# Mutational analysis of a minibinder against a bacterial DUF2442 domain-containing protein

The site on this bacterial DUF2442 domain-containing protein poses a problem of mixed chemistry. Its strands and loops place glutamates and other polar groups beside tryptophan and aliphatic side chains, so a binder must cover nonpolar surface while satisfying nearby hydrogen bonds.

Target sequence: MPGTITLEAEVTNISKHCFWLLLGNEELAVSFNDFPWFKNATVEQLTDIQWPSADHLYWPKLDIDLSVQSIRNPAAFPLVSKT

Starting minibinder, 94 residues: HRSKREIIREIARYLRSLGYTVYRFRVEKLSGIREVYYIEAPNGDPLLYLPEKQPRPMSEARFQDNVRTIREYLGDTEDADRVIRLVEEYRNAN

Structure prediction before any mutation:
Amino acid sequence: MPGTITLEAEVTNISKHCFWLLLGNEELAVSFNDFPWFKNATVEQLTDIQWPSADHLYWPKLDIDLSVQSIRNPAAFPLVSKT
Amino acid sequence: HRSKREIIREIARYLRSLGYTVYRFRVEKLSGIREVYYIEAPNGDPLLYLPEKQPRPMSEARFQDNVRTIREYLGDTEDADRVIRLVEEYRNAN
Repeated sequence: MPGTITLEAEVTNISKHCFWLLLGNEELAVSFNDFPWFKNATVEQLTDIQWPSADHLYWPKLDIDLSVQSIRNPAAFPLVSKT
Repeated sequence: HRSKREIIREIARYLRSLGYTVYRFRVEKLSGIREVYYIEAPNGDPLLYLPEKQPRPMSEARFQDNVRTIREYLGDTEDADRVIRLVEEYRNAN
């Protein structure tokens, strides 16, 4: 649709400790301690991200699915491990 | 007042002179192309990720994450202080 803005997930920062996502108006940190399967991912793998539905993120180059709610509240999702 | 691009180039030049590796690449989004400088510490850890345009201003939390990482690699030194001031300037620039 010409002139229509489709909301996209976008990586806005990568540091040693986390990477940052912009989801519409919301910016979230994805800690490597809370989500260790992103540790050692390349910049190309991290920055290629899809947002197929409101609570669903997908990284095609990593084959990782993640809920947005788990990023907002990692403590409520106890399967997230720390190192 | 300096542009984000001018500030990023100074950060990159300075950190490269200290032995850090600087990459430049593009990320394609529906809203446009992001030109990004990505800087690694000598051990390959990410130090800084600096797009020439950001869709939103850098939050305080994100800025403090940068400060923490800079201090971890450069220590409590004048080099770290300079990089932190430049990142703060980048944060406030257009």

All structures, and every gain, loss or retention of binding, are computed rather than measured. Each round mutates the reference, meaning the best design so far, and is compared with it. Mutations always refer to the binder.

## Round 1: R62H

R62H, in the second helix, is predicted to improve binding greatly and gives a new reference. Arginine forms a salt bridge with target E27 and a hydrogen bond to T12 while contacting N13 and W20. Histidine lies against the same residues and hydrogen-bonds to E27, and binder S59 gains contact with E27, including a backbone hydrogen bond. The compact ring may let the neighboring loop settle closer.

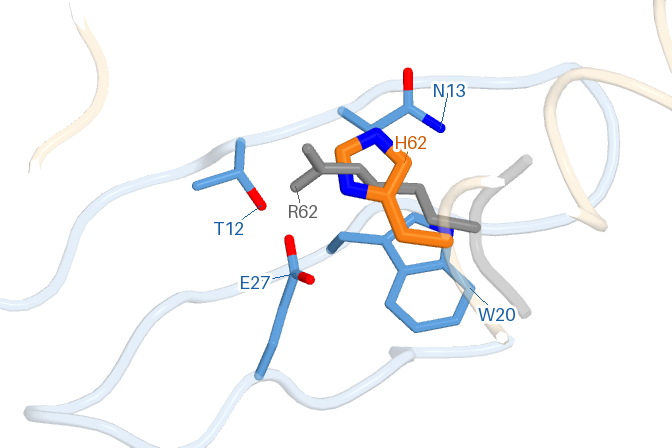
R62H beside target T12, N13, W20 and E27, with the old side chain gray, the new one orange and target residues blue. Throughout, dashed lines are the polar contacts of just the one model drawn; only those that persist from model to model count as bonds in the text.

## Round 2: S59F

The loop mutation S59F is predicted to impair binding and is discarded. Phenylalanine preserves the backbone hydrogen bond to target E27 but cannot make serine's side-chain bond. Either the missing hydroxyl or the added bulk could be responsible.

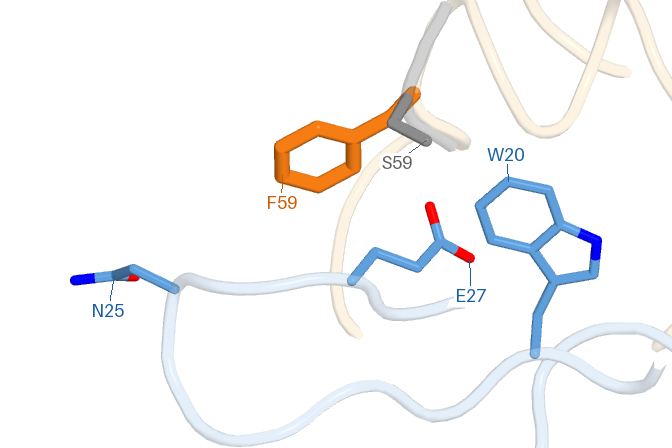
S59F with target W20, N25 and E27.

## Round 3: V27Y, M58N and Y73D

Together, V27Y, M58N and Y73D impair predicted binding, so the reference stands. On the first strand, Y27 retains contact with target T47 and adds a hydrogen bond to E10. Loop residue 58 still only grazes target E27. In the second helix, D73 loses tyrosine's contact with target K16, which instead pairs with binder E72. Binder S59 also loses its packing against target E27. The added polar contacts evidently do not suffice, although no single mutation can be blamed.

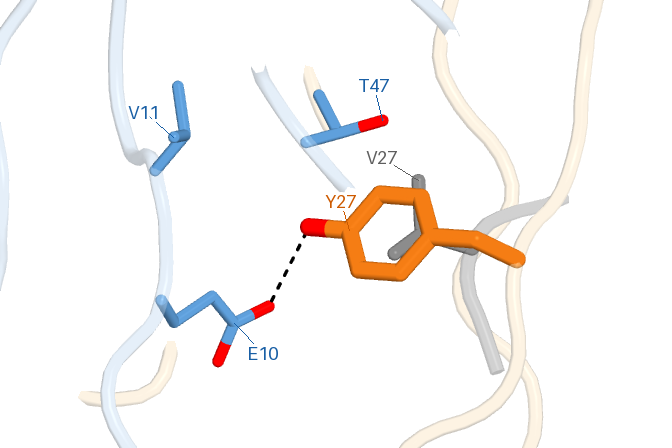
V27Y with target E10, V11 and T47.

## Round 4: A61E

A61E, in the second helix, leaves predicted binding essentially unchanged and is not adopted. Both side chains rest against target W20, and the carboxylate finds no polar partner.

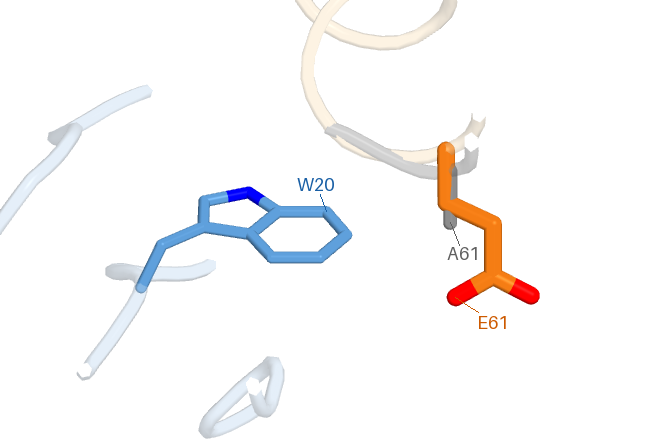
A61E beside target W20.

## Round 5: Q54A, R56V and H62R

The combination of Q54A, R56V and H62R is predicted to impair binding and is dropped. In the loop, A54 gives up a marginal contact with target T12, while V56 retains target L22 but loses N25. R62 restores the salt bridge to target E27, yet the backbone bond from binder S59 disappears. This mirrors round 1 and suggests a cost for arginine, though the loop mutations may contribute.

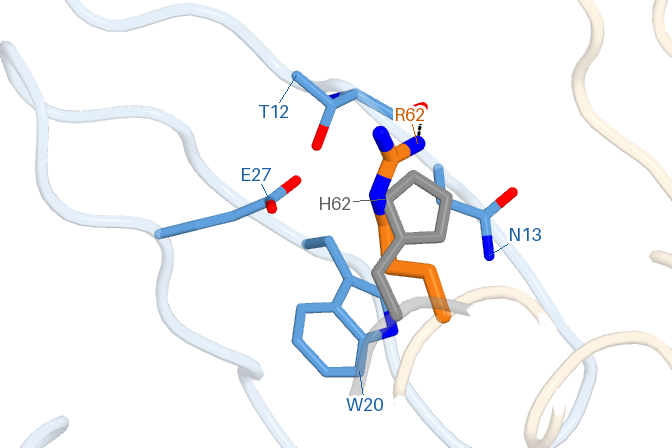
H62R with target T12, N13, W20 and E27.

## Round 6: P55F

Predicted binding is about the same with the loop mutation P55F, and the reference is retained. Proline sits against target L22, whereas phenylalanine merely brushes E10. Binder D65 gains a hydrogen bond to target N13, with no evident net benefit.

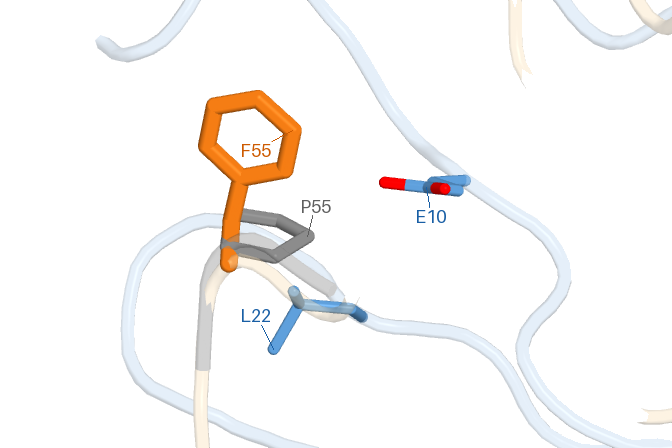
P55F with target E10 and L22.

## Round 7: E52D, A61E and Y73L

Together, E52D, A61E and Y73L are predicted to improve binding, and all three enter the reference. Loop residue 52 has no stable target contact before or after, and E61 stays against target W20. L73 relinquishes target K16, which forms a salt bridge with binder D45. Binder V27, S31 and R34 lose contacts with target T47, E8 and E10, respectively.

The new charge pair may outweigh these losses. A61E was neutral alone, which points toward the other mutations or their combination without isolating a cause.

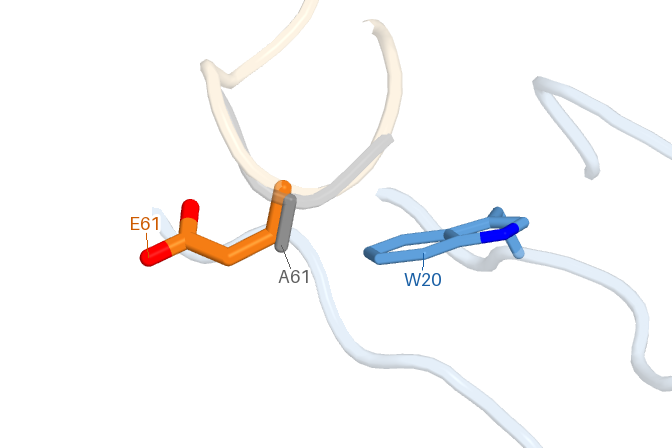
A61E beside target W20.

## Round 8: P55K

P55K is predicted to preserve binding and is not carried forward. Lysine only skims target L22, against which proline rests, suggesting that this loop contact contributes little.

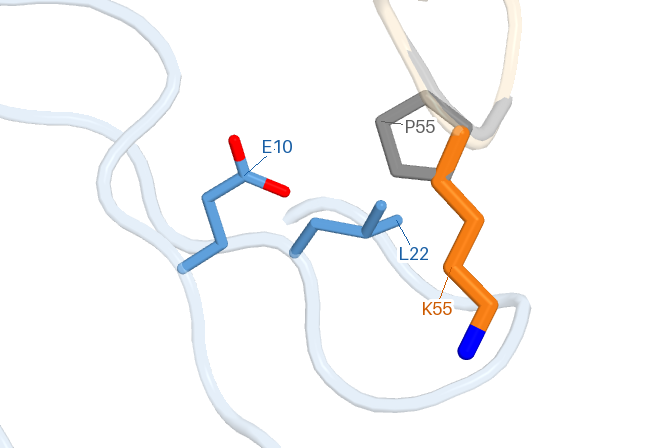
P55K with target E10 and L22.

## Round 9: R9E

R9E, in the first helix, has no appreciable effect on predicted binding and is set aside. Neither residue makes lasting contact with the target, which probably explains why the charge can be reversed.

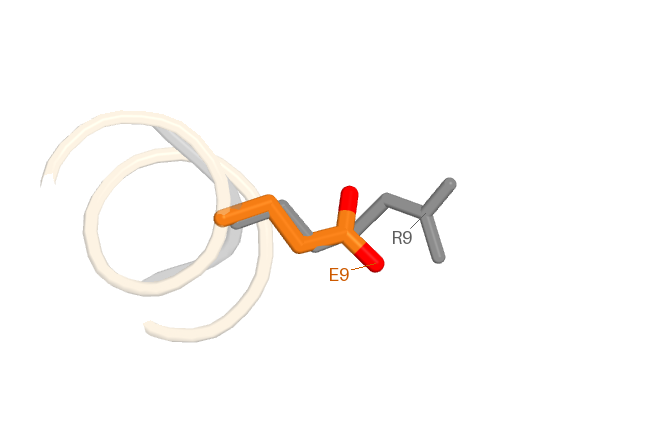
R9E, with no target residue near enough to draw.

## Round 10: R16E

With R16E, predicted binding holds steady, as does the reference. This first-helix position also lies outside the interface, so the swap makes or breaks no salt bridge with the target.

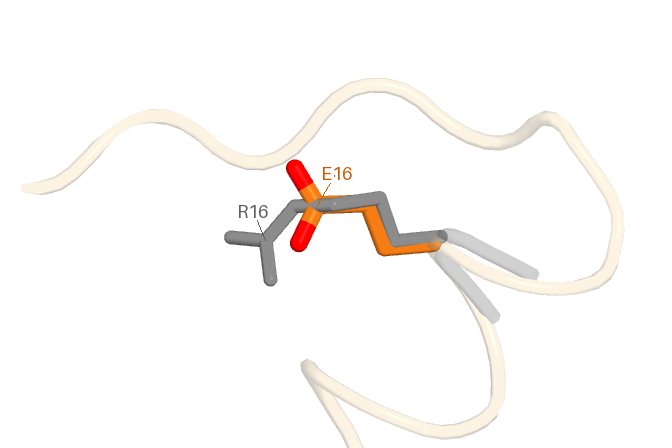
R16E, with no target residue within drawing range.

## Round 11: Y14L, K53R and R56K

Y14L, K53R and R56K are jointly predicted to be neutral and are not retained. Position 14 in the first helix and loop position 53 remain without stable target partners. K56 keeps arginine's charge and its contact with target L22 while also reaching N25, and binder R68 gains a hydrogen bond to target H17. Neither addition brings a discernible advantage.

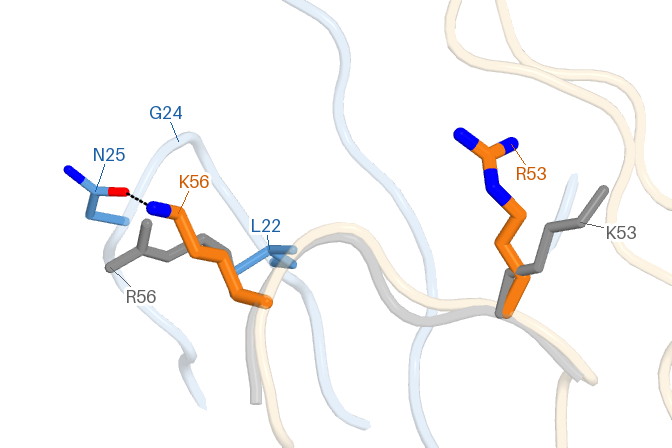
R56K and K53R with target L22, G24 and N25.

## Round 12: Y14L

Alone, Y14L is predicted to maintain binding, and the reference stands. Neither the aromatic nor the aliphatic side chain engages the target, consistent with the preceding round.

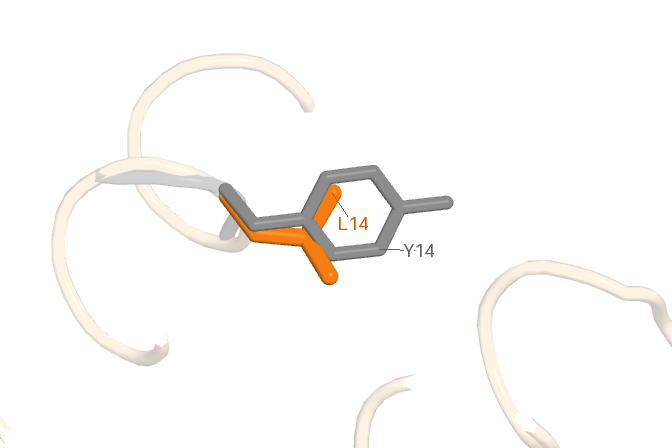
Y14L, with no target residue close enough to show.

## Round 13: S59A

S59A leaves predicted binding much as it was and is not adopted. Alanine loses the side-chain hydrogen bond to target E27 but keeps the backbone bond and the packing. The hydroxyl thus appears dispensable, making bulk the likelier problem with phenylalanine in round 2.

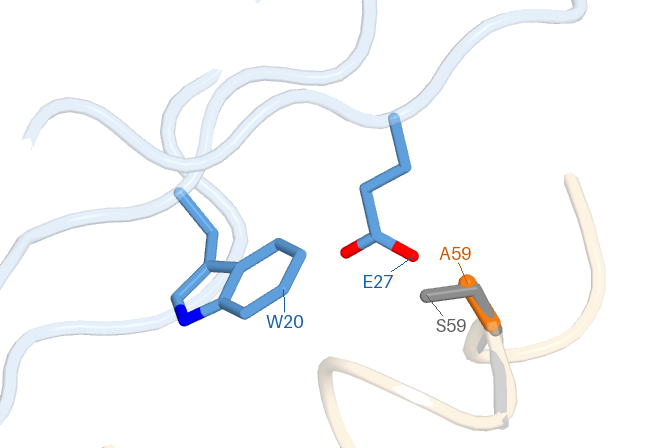
S59A with target W20 and E27.

## Round 14: I7V, P55K and R56K

Combining I7V, P55K and R56K makes little difference to predicted binding, so none is kept. Position 7, in the first helix, stays out of the interface. K55 loosens its contact with target L22 while K56 maintains its own, and binder S31 regains a hydrogen bond to target E8. The loop over L22 again seems tolerant.

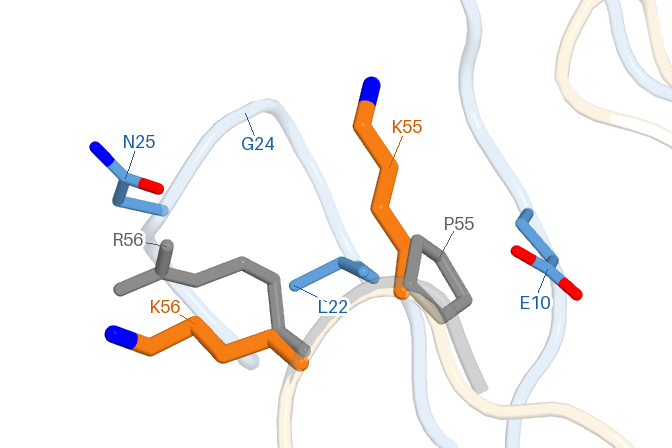
R56K and P55K with target E10, L22, G24 and N25.

## Round 15: Y14L, Y20F and K53R

Y14L, Y20F and K53R are predicted to leave binding unaltered, and the reference remains. None of these helix or loop positions steadily contacts the target in either form, so the hydroxyl removed at position 20 costs no interface bond.

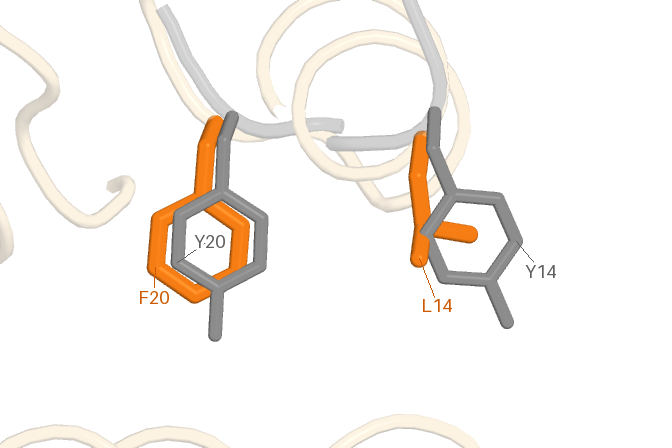
Y14L and Y20F, with no target residue near enough to draw.

## Round 16: V22L, L30K and H62Q

Predicted binding is comparable after V22L, L30K and H62Q, which are not carried forward. Binder position 22, on the first strand, has no stable target contact. Loop residue K30 keeps leucine's packing and backbone hydrogen bond with target E8.

Q62 still hydrogen-bonds to target E27 and touches W20, but leaves T12 and N13. Binder S59 loses its hydrogen bonds to target E27, while binder P46 gains a backbone bond to target K16. Glutamine may be an adequate neutral donor, or gains elsewhere may mask a cost.

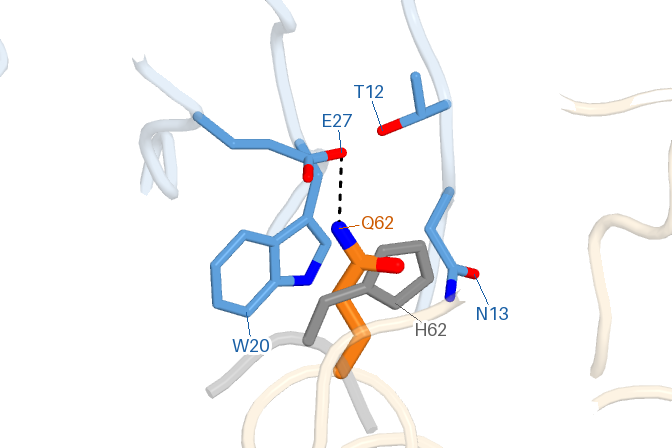
H62Q with target T12, N13, W20 and E27.

## Round 17: D45N, P46A and H62F

Together, D45N, P46A and H62F are predicted to impair binding severely and are rejected. In the loop, N45 loses the salt bridge to target K16 and instead meets F32 and the backbone of K39 and A41, suggesting a shifted pose. A46 retains target I14 but loses S15 and K16. F62 touches target N13, W20 and E27, but its ring cannot donate a hydrogen bond, and the bonds from binder S59 to E27 also vanish. Disrupting both regions plausibly explains the result, but the individual effects cannot be separated.

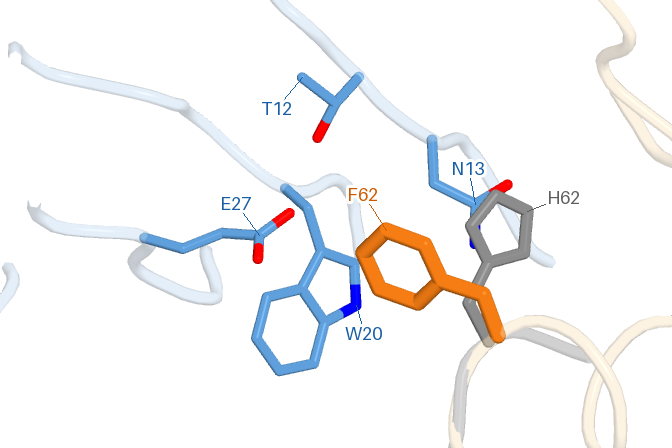
H62F with target T12, N13, W20 and E27, the old binder superposed on the new pose.

## Round 18: P46Y

P46Y is predicted to impair binding greatly, leaving the reference in place. Proline lies against target I14, S15 and K16. Tyrosine keeps I14 and S15, trades packing against K16 for a backbone hydrogen bond, and reaches V43 and the backbone of A41. Binder H62 and E72 also gain polar contacts. These contacts do not explain the loss; proline's compact, rigid ring may be needed to shape the loop.

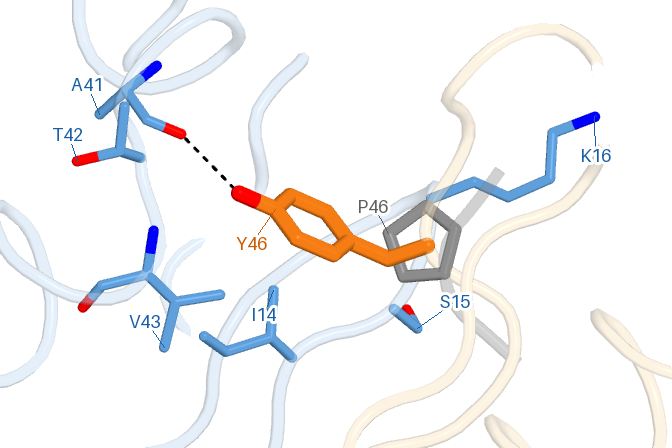
P46Y with target I14, S15, K16, A41, T42 and V43.

## The design with E52D, A61E, R62H and Y73L

The best design is the reference from round 7. It is predicted to bind far better than the start, with a confidently modelled interface.

Final sequence: HRSKREIIREIARYLRSLGYTVYRFRVEKLSGIREVYYIEAPNGDPLLYLPDKQPRPMSEEHFQDNVRTIRELLGDTEDADRVIRLVEEYRNAN

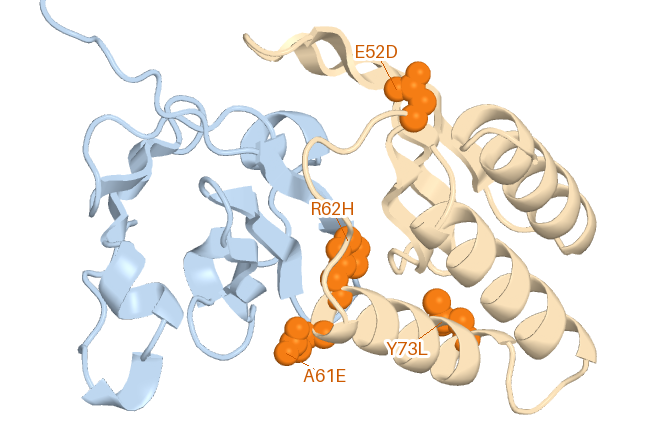
The final complex, with the target pale blue, the binder pale orange and side chains that differ from the start as orange spheres.

The predictions favor a moderately sized hydrogen-bond donor at binder position 62, facing target T12, N13, W20 and E27. Histidine has the clearest support, and glutamine is tolerated in combination. They also favor a small residue at 59, with its backbone bonded to target E27, and proline at 46. An acidic residue at 45 paired with target K16 appears useful, although it was never tested alone.

The modelled interface also rests on binder residues that were not varied. Aromatic F25, Y38 and Y49 cover target V11, I14, V43 and T47; basic K29 and R34 meet target E8 and E10; and polar D65, N66 and E72 hydrogen-bond to target N13, S15, W20 and H17.

The predictions disfavor bulky aromatics at 46 or 59, arginine at 62, and removing the polar links to target K16 and E27 together. The substitutions tried at 55 and in the first helix offer no predicted gain, and added contacts alone are a poor guide to improvement.